Reading an antibody interface on a Ner DNA-binding domain

Target, a Ner winged helix-turn-helix DNA-binding domain-containing protein from Alphaproteobacteria: MARTADMVPAEIRFRLNSKGLTFADVDRAYGLKDGTARKAARQPHIDGELAIAEMLSCSPRELWPSRFGVGGKRLKPQPVKNYTDPPRLSHRQKQRAA

Starting antibody Fv, heavy and light variable domains: VH: QVQLQESGPGLVAPSQSLSITCTVSGFPLTLHHMNWVRQPPGKGLEWLGMIRHDGKTVYNSALKSRLSISKDNSKSQVFLKMNSLHTDDTARYYCARLSMGAPRYWGQGTTLTVSS VL: DIVLTQSPASLSASVGETVTITCRASGNVDYELAWYQQKQGKSPQLLVYYTNRLADGVPSRFSGSGSGTQYSLKINSLQPEDFGSYYCQHSYSYPYTFGGGTKLEIK

Predicted structure:
Amino acid sequence: MARTADMVPAEIRFRLNSKGLTFADVDRAYGLKDGTARKAARQPHIDGELAIAEMLSCSPRELWPSRFGVGGKRLKPQPVKNYTDPPRLSHRQKQRAA
Amino acid sequence: QVQLQESGPGLVAPSQSLSITCTVSGFPLTLHHMNWVRQPPGKGLEWLGMIRHDGKTVYNSALKSRLSISKDNSKSQVFLKMNSLHTDDTARYYCARLSMGAPRYWGQGTTLTVSS
Amino acid sequence: DIVLTQSPASLSASVGETVTITCRASGNVDYELAWYQQKQGKSPQLLVYYTNRLADGVPSRFSGSGSGTQYSLKINSLQPEDFGSYYCQHSYSYPYTFGGGTKLEIK
């Protein structure tokens, strides 16, 4: 069954951690700039998405269905909502307009 | 620096077994998937299988009954074993590290000739 | 198994020309398609991954496109060092498979 919503960053981190991996480990393994995998979990970044998905043995569309279109085509541009943090986190970021 | 080097017997008789070693440096096998690919003389590339960072293996379905891939993380070595060799198994054998869905870093390959 | 059919099997072109090589998959590969260049006697070199992402160090005259079952590699302004064989490869499902190859000869 295909996902209808993107996996939240906390779930991605949990799955990596269950394999003994951190976002930093993904960056190092794939030669990505520091912070890339963590950014990809929250916002569109194709190389970070591919690296995380490979580490988790799945496709990037399984993790972030909203970032891809017909035939697996990477959306460009992405929907605007994909560039913003999720609203109303439990310790929410400062000063978000609701 | 990522380096991969294959070593093998060169010449083997039919019906015998092949053992090829891929020795790597510059990266840990615990974080990367490793592929084996072969190329018969003058022909295209054929994927043989993969050993994942966690040690699970996947094989080319046509060759599965004859293939075994294993690794030793501490020695930075990946092993390909193939039984019941035929002359059709004559090829150059490569190991390659997967990156983002593609075997990206390749060794130079080692040639296996199966001949009586 | 997903079969990748490349076309043409061989082609000749002059320096400065633009060429396109196609790869047709027997089933959807969902953008998980790579391209390699192989010069005679050498290991394959990755050019493009995930349909249209250039590998590090690959000249921008190479570009990939496609979706679903149909993909292409385009080489603009062909250079003498571009001759050799080209292969597509998918990672959508196991087993991974390669196309049959395209031999590019420079006139």
């Amino acid at each position: 069954m295909a996902r209808t919503a993107d996996m939240v960053p906390a779930e991605i981190r949990f799955r990596l951690n269950s394999k003994g991996l951190t976002f930093a480990d993904v960056d190092r393994a794939y030669g990505l700039k520091d912070g890339t995998a963590r950014k990809a979990a929250r916002q569109p970044h194709i190389d970070g998405e591919l690296a995380i998905a490979e580490m988790l043995s799945c496709s990037p569309r399984e993790l972030w269905p909203s970032r891809f279109g017909v035939g697996g085509k990477r959306l460009k541009p992405q929907p605007v909502k994909n560039y913003t943090d999720p609203p109303r986190l439990s310790h929410r970021q400062k000063q978000r307009a609701a | 620096q990522v380096q991969l080097q294959e070593s093998g017997p060169g010449l083997v008789a039919p019906s015998q077994s092949l053992s090829i070693t891929c020795t790597v440096s510059g990266f840990p096998l615990t974080l990367h998937h490793m592929n084996w690919v072969r190329q018969p003389p003058g022909k295209g590339l054929e994927w043989l299988g993969m050993i994942r960072h966690d040690g699970k293996t996947v094989y080319n379905s046509a060759l599965k009954s004859r293939l075994s891939i294993s690794k030793d993380n501490s020695k930075s070595q990946v092993f390909l074993k193939m039984n019941s060799l035929h002359t059709d198994d004559t090829a150059r054998y490569y190991c390659a590290r997967l990156s983002m869905g593609a075997p990206r870093y390749w060794g130079q390959g080692t040639t296996l000739t199966v001949s009586s | 198994d997903i079969v990748l059919t490349q076309s043409p099997a061989s082609l000749s072109a002059s320096v400065g020309e633009t060429v396109t090589i196609t790869c047709r998959a027997s089933g959807n590969v969902d953008y998980e398609l790579a391209w390699y260049q192989q010069k005679q006697g050498k290991s394959p070199q990755l050019l493009v991954y995930y349909t249209n992402r250039l590998a590090d160090g690959v000249p921008s005259r190479f570009s990939g496109s496609g979706s679903g079952t149909q993909y292409s590699l385009k080489i603009n302004s062909l250079q003498p060092e571009d001759f050799g064989s080209y292969y597509c490869q998918h990672s959508y499902s196991y087993p991974y498979t390669f196309g049959g190859g395209t031999k590019l000869e420079i006139k």

The site spans target helices and a neighbouring stretch of loop and strand. The heavy chain starts against target A29, Y30, D47, L50, E54 and M55. The light chain shares D47 and L50 and also reaches I46, R61 and G71 to K73, among others. Numbering is sequential along each chain.

All structures and binding effects here are model predictions, and none is an experimental finding. Each step is compared with the current lead, at first the starting antibody.

Step 1. Should we worry that heavy H53V + light Y49M + light Y50A might wreck binding?

Result: Yes, predicted binding is far worse, and the lead stays. In the lead, heavy H53 hydrogen-bonds to the backbone of target M55, and light Y49 to target D47. Light Y50 lies against target I46, L50, P60 and F68. The replacements remove two aromatic rings from the light chain and the polar groups at all three positions. No reliable complex emerges, and the blame cannot be divided.

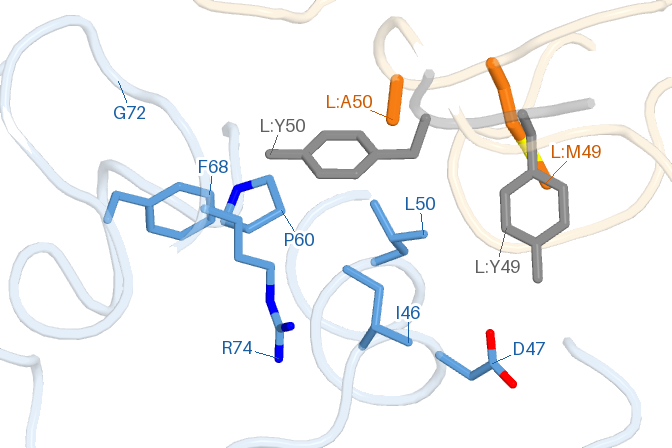
Light Y50A and Y49M near target I46, D47, L50 and F68, with old side chains gray, new ones orange and target residues blue. In every panel, a dashed line is a polar contact in that particular model; some don't hold up in repeat predictions, and the text doesn't count them.

Step 2. Does light D30F loosen the hold on the target?

Result: No, the predicted hold becomes firmer, and this variant becomes the lead. In CDR-L1, aspartate makes a salt bridge with target R61 and a hydrogen bond to the backbone of target G72. Phenylalanine gives up both and rests against target R61 and G71, while heavy H33 gains contact with target E54. An exposed salt bridge competes with water, so covering this surface may be worth more.

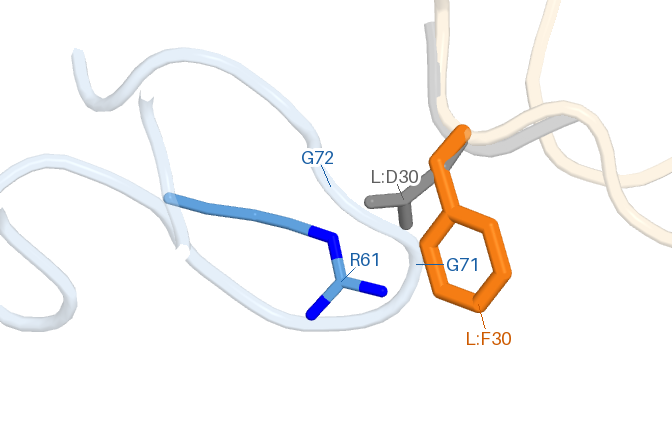
Light D30F beside target R61, G71 and G72.

Step 3. Is heavy S99P + light F30Y + light Y92F worth making?

Result: Probably not, since binding is predicted to fall, and light F30 is kept. The light-chain replacements add one hydroxyl and remove another without altering what those residues touch. In CDR-H3, proline presses on target Y30, which serine only grazes. Heavy M100 shifts from target Y30 and D47 toward A53 and E54, and heavy L98 loses target E54. The rigid proline may reshape the loop, though it is not tested alone.

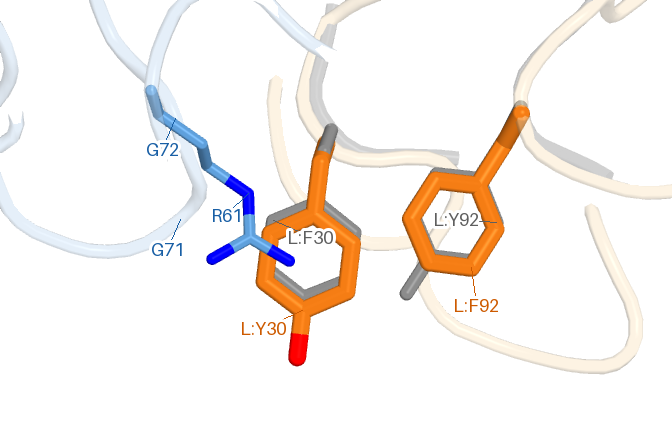
Light F30Y and Y92F near target R61, G71 and G72.

Step 4. True or false: light F30A + light Y31E + light E32D changes binding very little.

Result: False; predicted binding improves, and all three replacements enter the lead. Light A30 trades the ring's contacts for a backbone hydrogen bond to target R61 and contact with G72. Light E31 stays against target K73, as tyrosine did, and adds a hydrogen bond to the backbone of target R74. Light D32 forms a salt bridge with target R61, whereas glutamate only brushed target S59.

Light N28 also gains a bond to the backbone of target G71, and light Y92 settles against target R61. A compact, acidic CDR-L1 plausibly suits this basic patch, but the credit belongs to the set.

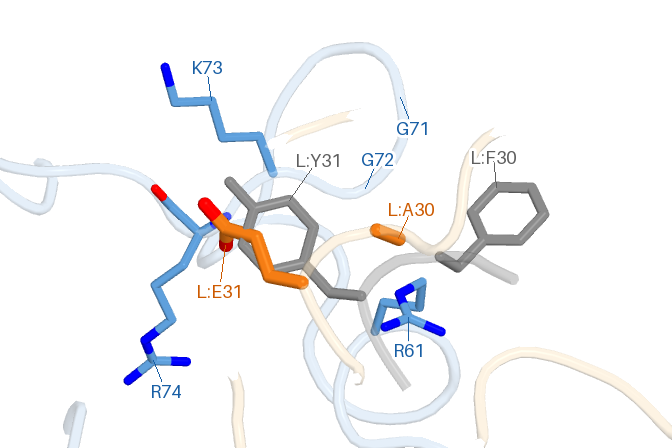
Light F30A and Y31E beside target R61 and G71 to R74.

Step 5. Is there reason to fear that heavy G101A + light Y92E harms binding?

Result: Yes, binding is predicted to worsen, so neither is kept. Heavy A101 preserves glycine's backbone hydrogen bond to target E54. In CDR-L3, glutamate replaces ring contact with a salt bridge to target R61, but light A30 loses its bond to that arginine. With light D32 already there, a second acid may just compete for the same partner.

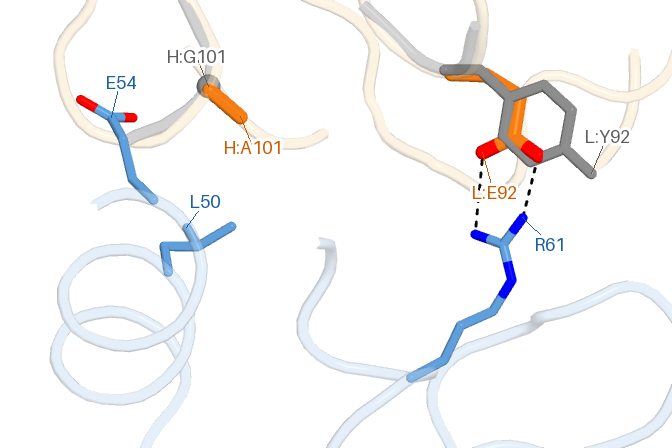
Heavy G101A and light Y92E with target L50, E54 and R61.

Step 6. Does heavy M100L + heavy G101N weaken the antibody's grip?

Result: No, the modelled grip strengthens, and the pair joins the lead. Leucine keeps methionine's contacts with target D47, L50 and A51 and exchanges target L32 for Y30. Both positions still hydrogen-bond to target E54 through their backbones. Heavy H32 gains contact with target Y30, and heavy H53 with target M55. Leucine may fill this largely nonpolar hollow with less flexibility to lose, and asparagine may steady the loop, but their effects are not separated.

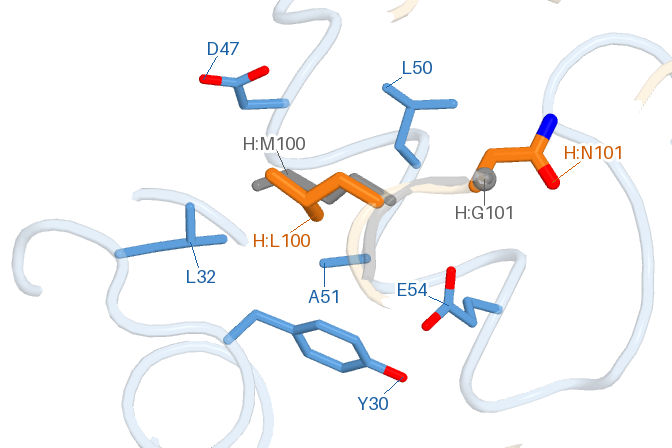
Heavy M100L and G101N among target Y30, L32, D47, L50, A51 and E54.

Step 7. Would heavy R97Y + heavy S99N + light E31P pay off?

Result: Probably not; predicted binding drops sharply, and the lead stands. The model cannot place this variant with confidence. Heavy R97 and S99 only skim the target in the lead, while light E31 engages target K73 and R74. Proline cannot make that side-chain hydrogen bond and restricts the backbone, though the CDR-H3 replacements could matter as much.

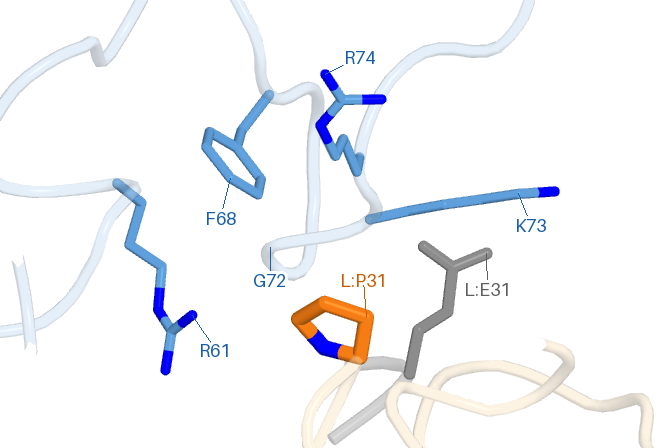
Light E31P near target R61, G72, K73 and R74.

Step 8. True or false: heavy H53S has little effect on binding.

Result: True, as predicted, and the lead keeps histidine. In CDR-H2, histidine lies against target M55 and hydrogen-bonds to its backbone and to target S57. Serine merely brushes target S57. Those bonds may add little, or a new one from heavy R97 to the backbone of target A29 may compensate.

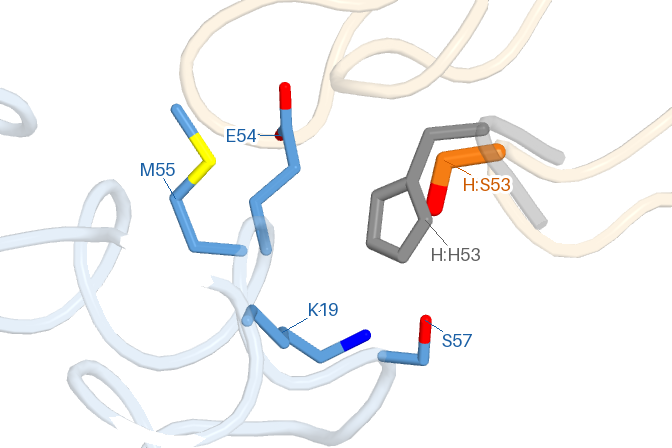
Heavy H53S near target K19, E54, M55 and S57.

Step 9. Should we worry about light Y50K?

Result: Yes, predicted binding is much worse, and tyrosine stays. Its CDR-L2 ring covers target I46 and L50, and with lysine no dependable pose is found. A flexible, charged chain is probably a poor cover for these nonpolar residues, especially with target R61 and R74 nearby.

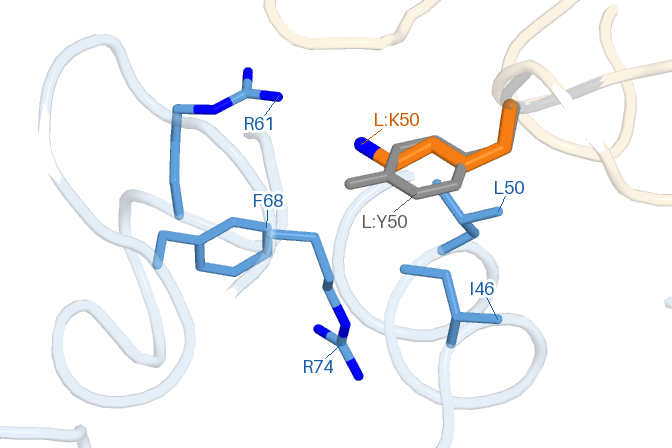
Light Y50K laid onto the earlier design's pose, near target I46, L50, R61, F68 and R74.

Step 10. Does heavy R52L + heavy P103M reduce the hold?

Result: No, the computed hold is about the same, and the lead is unchanged. Heavy 52 only grazes target S57 as either residue, and heavy 103 has no lasting target contact before or after. Such peripheral positions seem to tolerate these replacements.

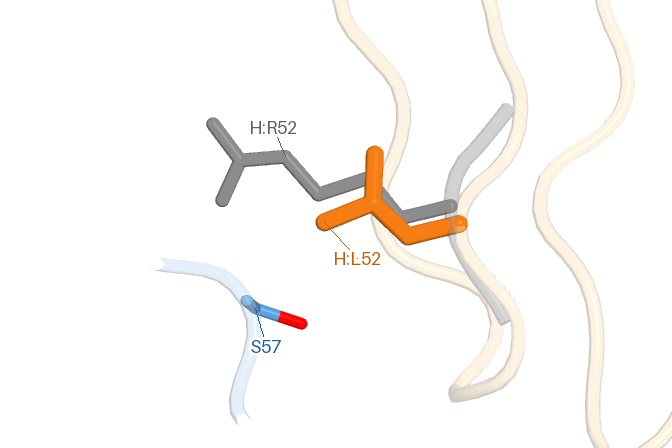
Heavy R52L beside target S57.

Step 11. Is heavy L100Y + light D32N + light R53K worth a try?

Result: Probably not; a large predicted loss rules it out. Light N32 loses the salt bridge to target R61. Light K53 still touches target I46 but lacks arginine's salt bridge to target D47. Heavy Y100 reaches the backbone of target Y30, but heavy 100 and 101 both lose their backbone bonds to target E54. The larger ring may displace the loop, although the lost charge pairs could also explain the fall.

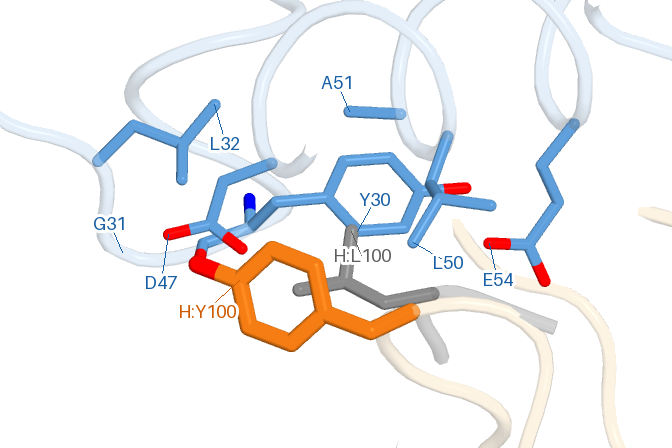
Heavy L100Y among target Y30, L32, D47, L50, A51 and E54.

Step 12. True or false: heavy L100V leaves binding nearly unchanged.

Result: False; predicted binding deteriorates greatly, and leucine stays. Valine is one carbon shorter and branches next to the backbone. It loses target Y30, D47 and A51, along with the backbone bond to target E54, and only skims L50 and E54. Being nonpolar is apparently not enough here without the reach of leucine or methionine.

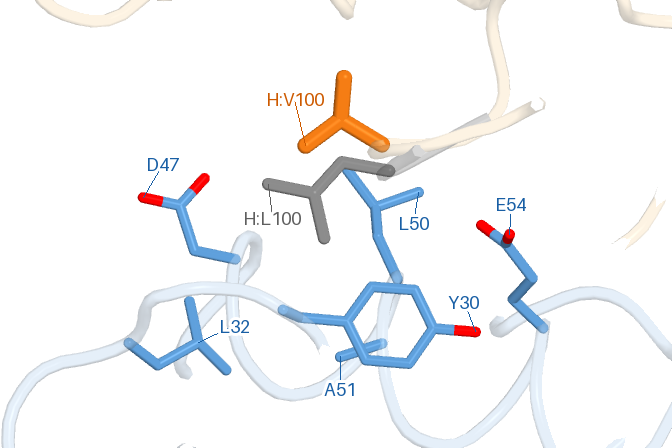
Heavy L100V among target Y30, D47, L50, A51 and E54.

Step 13. Might heavy R97V damage binding?

Result: Yes, predicted binding is far worse, so arginine remains. It only brushes target A29, and valine makes no lasting contact, so direct contacts do not explain the loss. Elsewhere, heavy L31 moves from target L21 to A29, heavy H53 loses its bond to target S57, and heavy L98 leaves target E54. Arginine at the base of CDR-H3 may help position the loops.

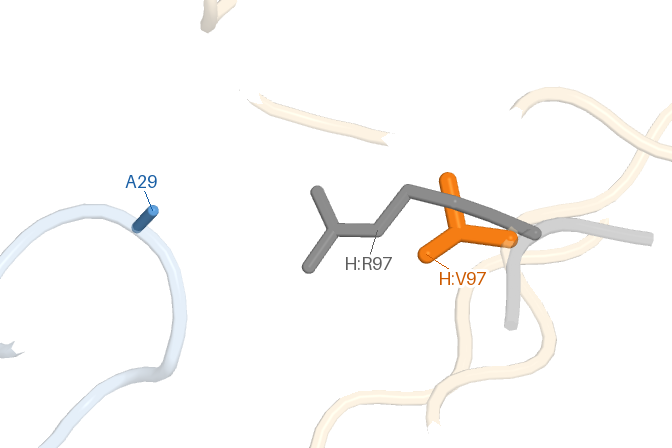
Heavy R97V near target A29.

Step 14. Does heavy S99K + light N28Y loosen the grip?

Result: Yes, the predicted grip is greatly reduced, and both are dropped. In the lead, light N28 hydrogen-bonds to the backbone of target G71, and heavy S99 sits close to target Y30 and E54. Either larger side chain could crowd the interface, but there is no trustworthy pose to show which.

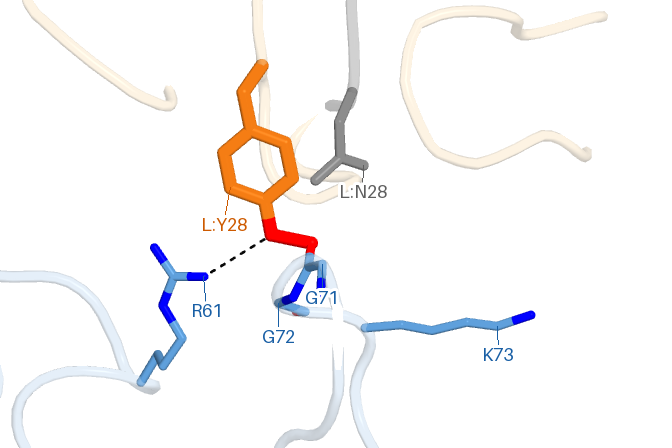
Light N28Y near target R61, G71, G72 and K73.

Step 15. Is heavy L98V worth making?

Result: Not for binding; little change is expected, and the lead keeps leucine. Valine pulls back from target E54, against which leucine rests. Heavy H33 loses its bond to the backbone of target E54, while heavy H53 gains one. The shortening that is so costly at heavy 100 is tolerated here, perhaps because this contact is marginal.

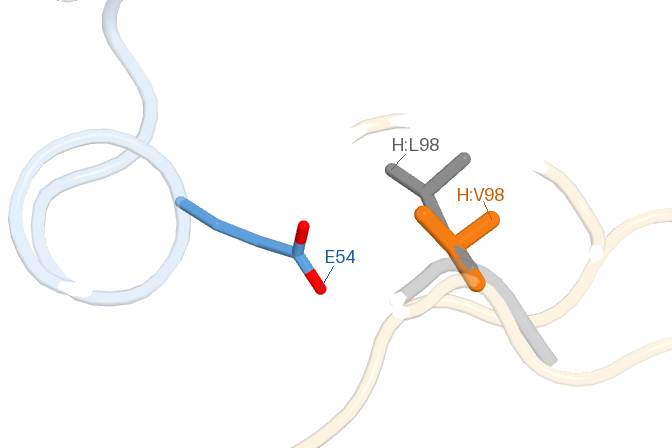
Heavy L98V beside target E54.

Step 16. True or false: heavy S99P + heavy L100V + light E31D makes little difference to binding.

Result: False; computed binding falls steeply, and the lead holds. Proline again presses on target Y30. Light D31 gains a salt bridge with target K73 but loses the bond to the backbone of target R74. Heavy V100 touches only target L50 and E54 and lacks leucine's backbone bond. Given step 12, valine could account for the loss by itself.

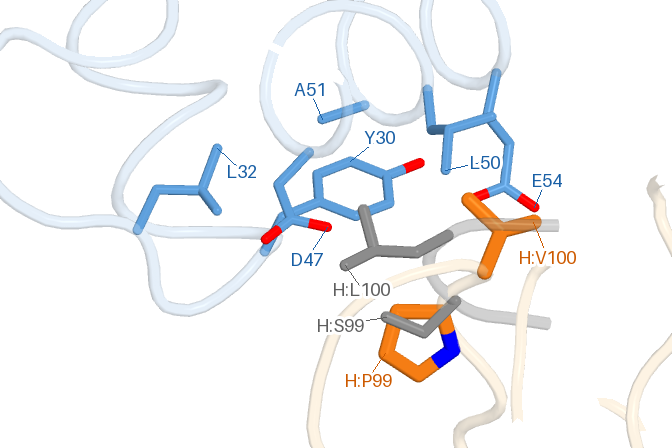
Heavy L100V and S99P near target Y30, D47, L50, A51 and E54.

Step 17. Should heavy L31F worry us?

Result: No, it seems to leave predicted binding alone, and leucine is retained. Both side chains lie against target L21 and M55. This nonpolar patch opposite CDR-H1 appears to accept a ring without rewarding the extra bulk.

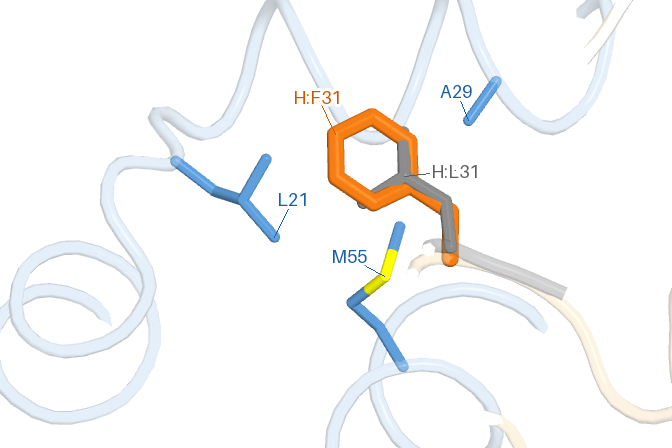
Heavy L31F near target L21, A29 and M55.

Step 18. Does light D32I + light Y50M reduce the hold on the target?

Result: Yes, the predicted hold is much weaker, and neither is adopted. The salt bridge to target R61 and the ring over target I46 and L50 both disappear. Light I32 now meets target R28, light M50 meets target A29, and heavy H33 loses target E54. The antibody sits in a different pose, suggesting that one or both original residues help set its orientation.

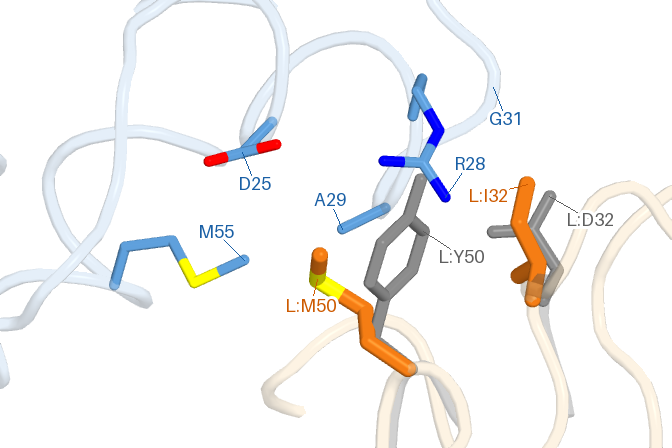
Light Y50M and D32I, with the old binder laid onto the new pose, near target D25, R28, A29, G31 and M55.

The best design is the lead from step 6, carrying heavy M100L + heavy G101N + light D30A + light Y31E + light E32D. Its modelled interface is confident, and its predicted binding is far better than at the start.

Final design: VH: QVQLQESGPGLVAPSQSLSITCTVSGFPLTLHHMNWVRQPPGKGLEWLGMIRHDGKTVYNSALKSRLSISKDNSKSQVFLKMNSLHTDDTARYYCARLSLNAPRYWGQGTTLTVSS VL: DIVLTQSPASLSASVGETVTITCRASGNVAEDLAWYQQKQGKSPQLLVYYTNRLADGVPSRFSGSGSGTQYSLKINSLQPEDFGSYYCQHSYSYPYTFGGGTKLEIK

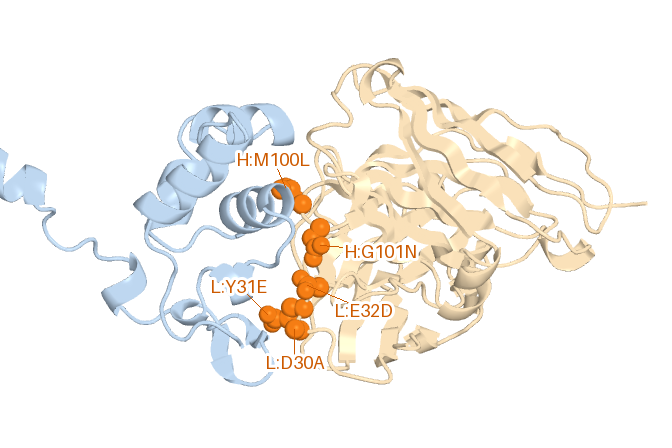
The whole final complex, with the target pale blue, the binder pale orange and side chains that differ from the start as orange spheres.

What does this target want from a binder? On its helices, the predictions favor a nonpolar side chain with leucine's reach at heavy 100, among target Y30, D47, L50 and A51, with the backbones of heavy 100 and 101 bonded to target E54. They favor tyrosine at light 50 over target I46 and L50, and arginine at heavy 97 despite its slight contact. Light Y49 and R53 supply polar partners for target D47, though neither is tested alone.

At the basic patch, the predictions favor light A30, E31 and D32 as a set, engaging target R61 and G72 to R74, with light N28 bonded to target G71. Heavy 31, 52, 53, 98 and 103 tolerate the replacements described in steps 8, 10, 15 and 17. The clearest things to avoid are valine at heavy 97 or 100 and lysine at light 50. Replacing heavy S99 or light D32 also warrants caution, although that evidence comes only from combinations.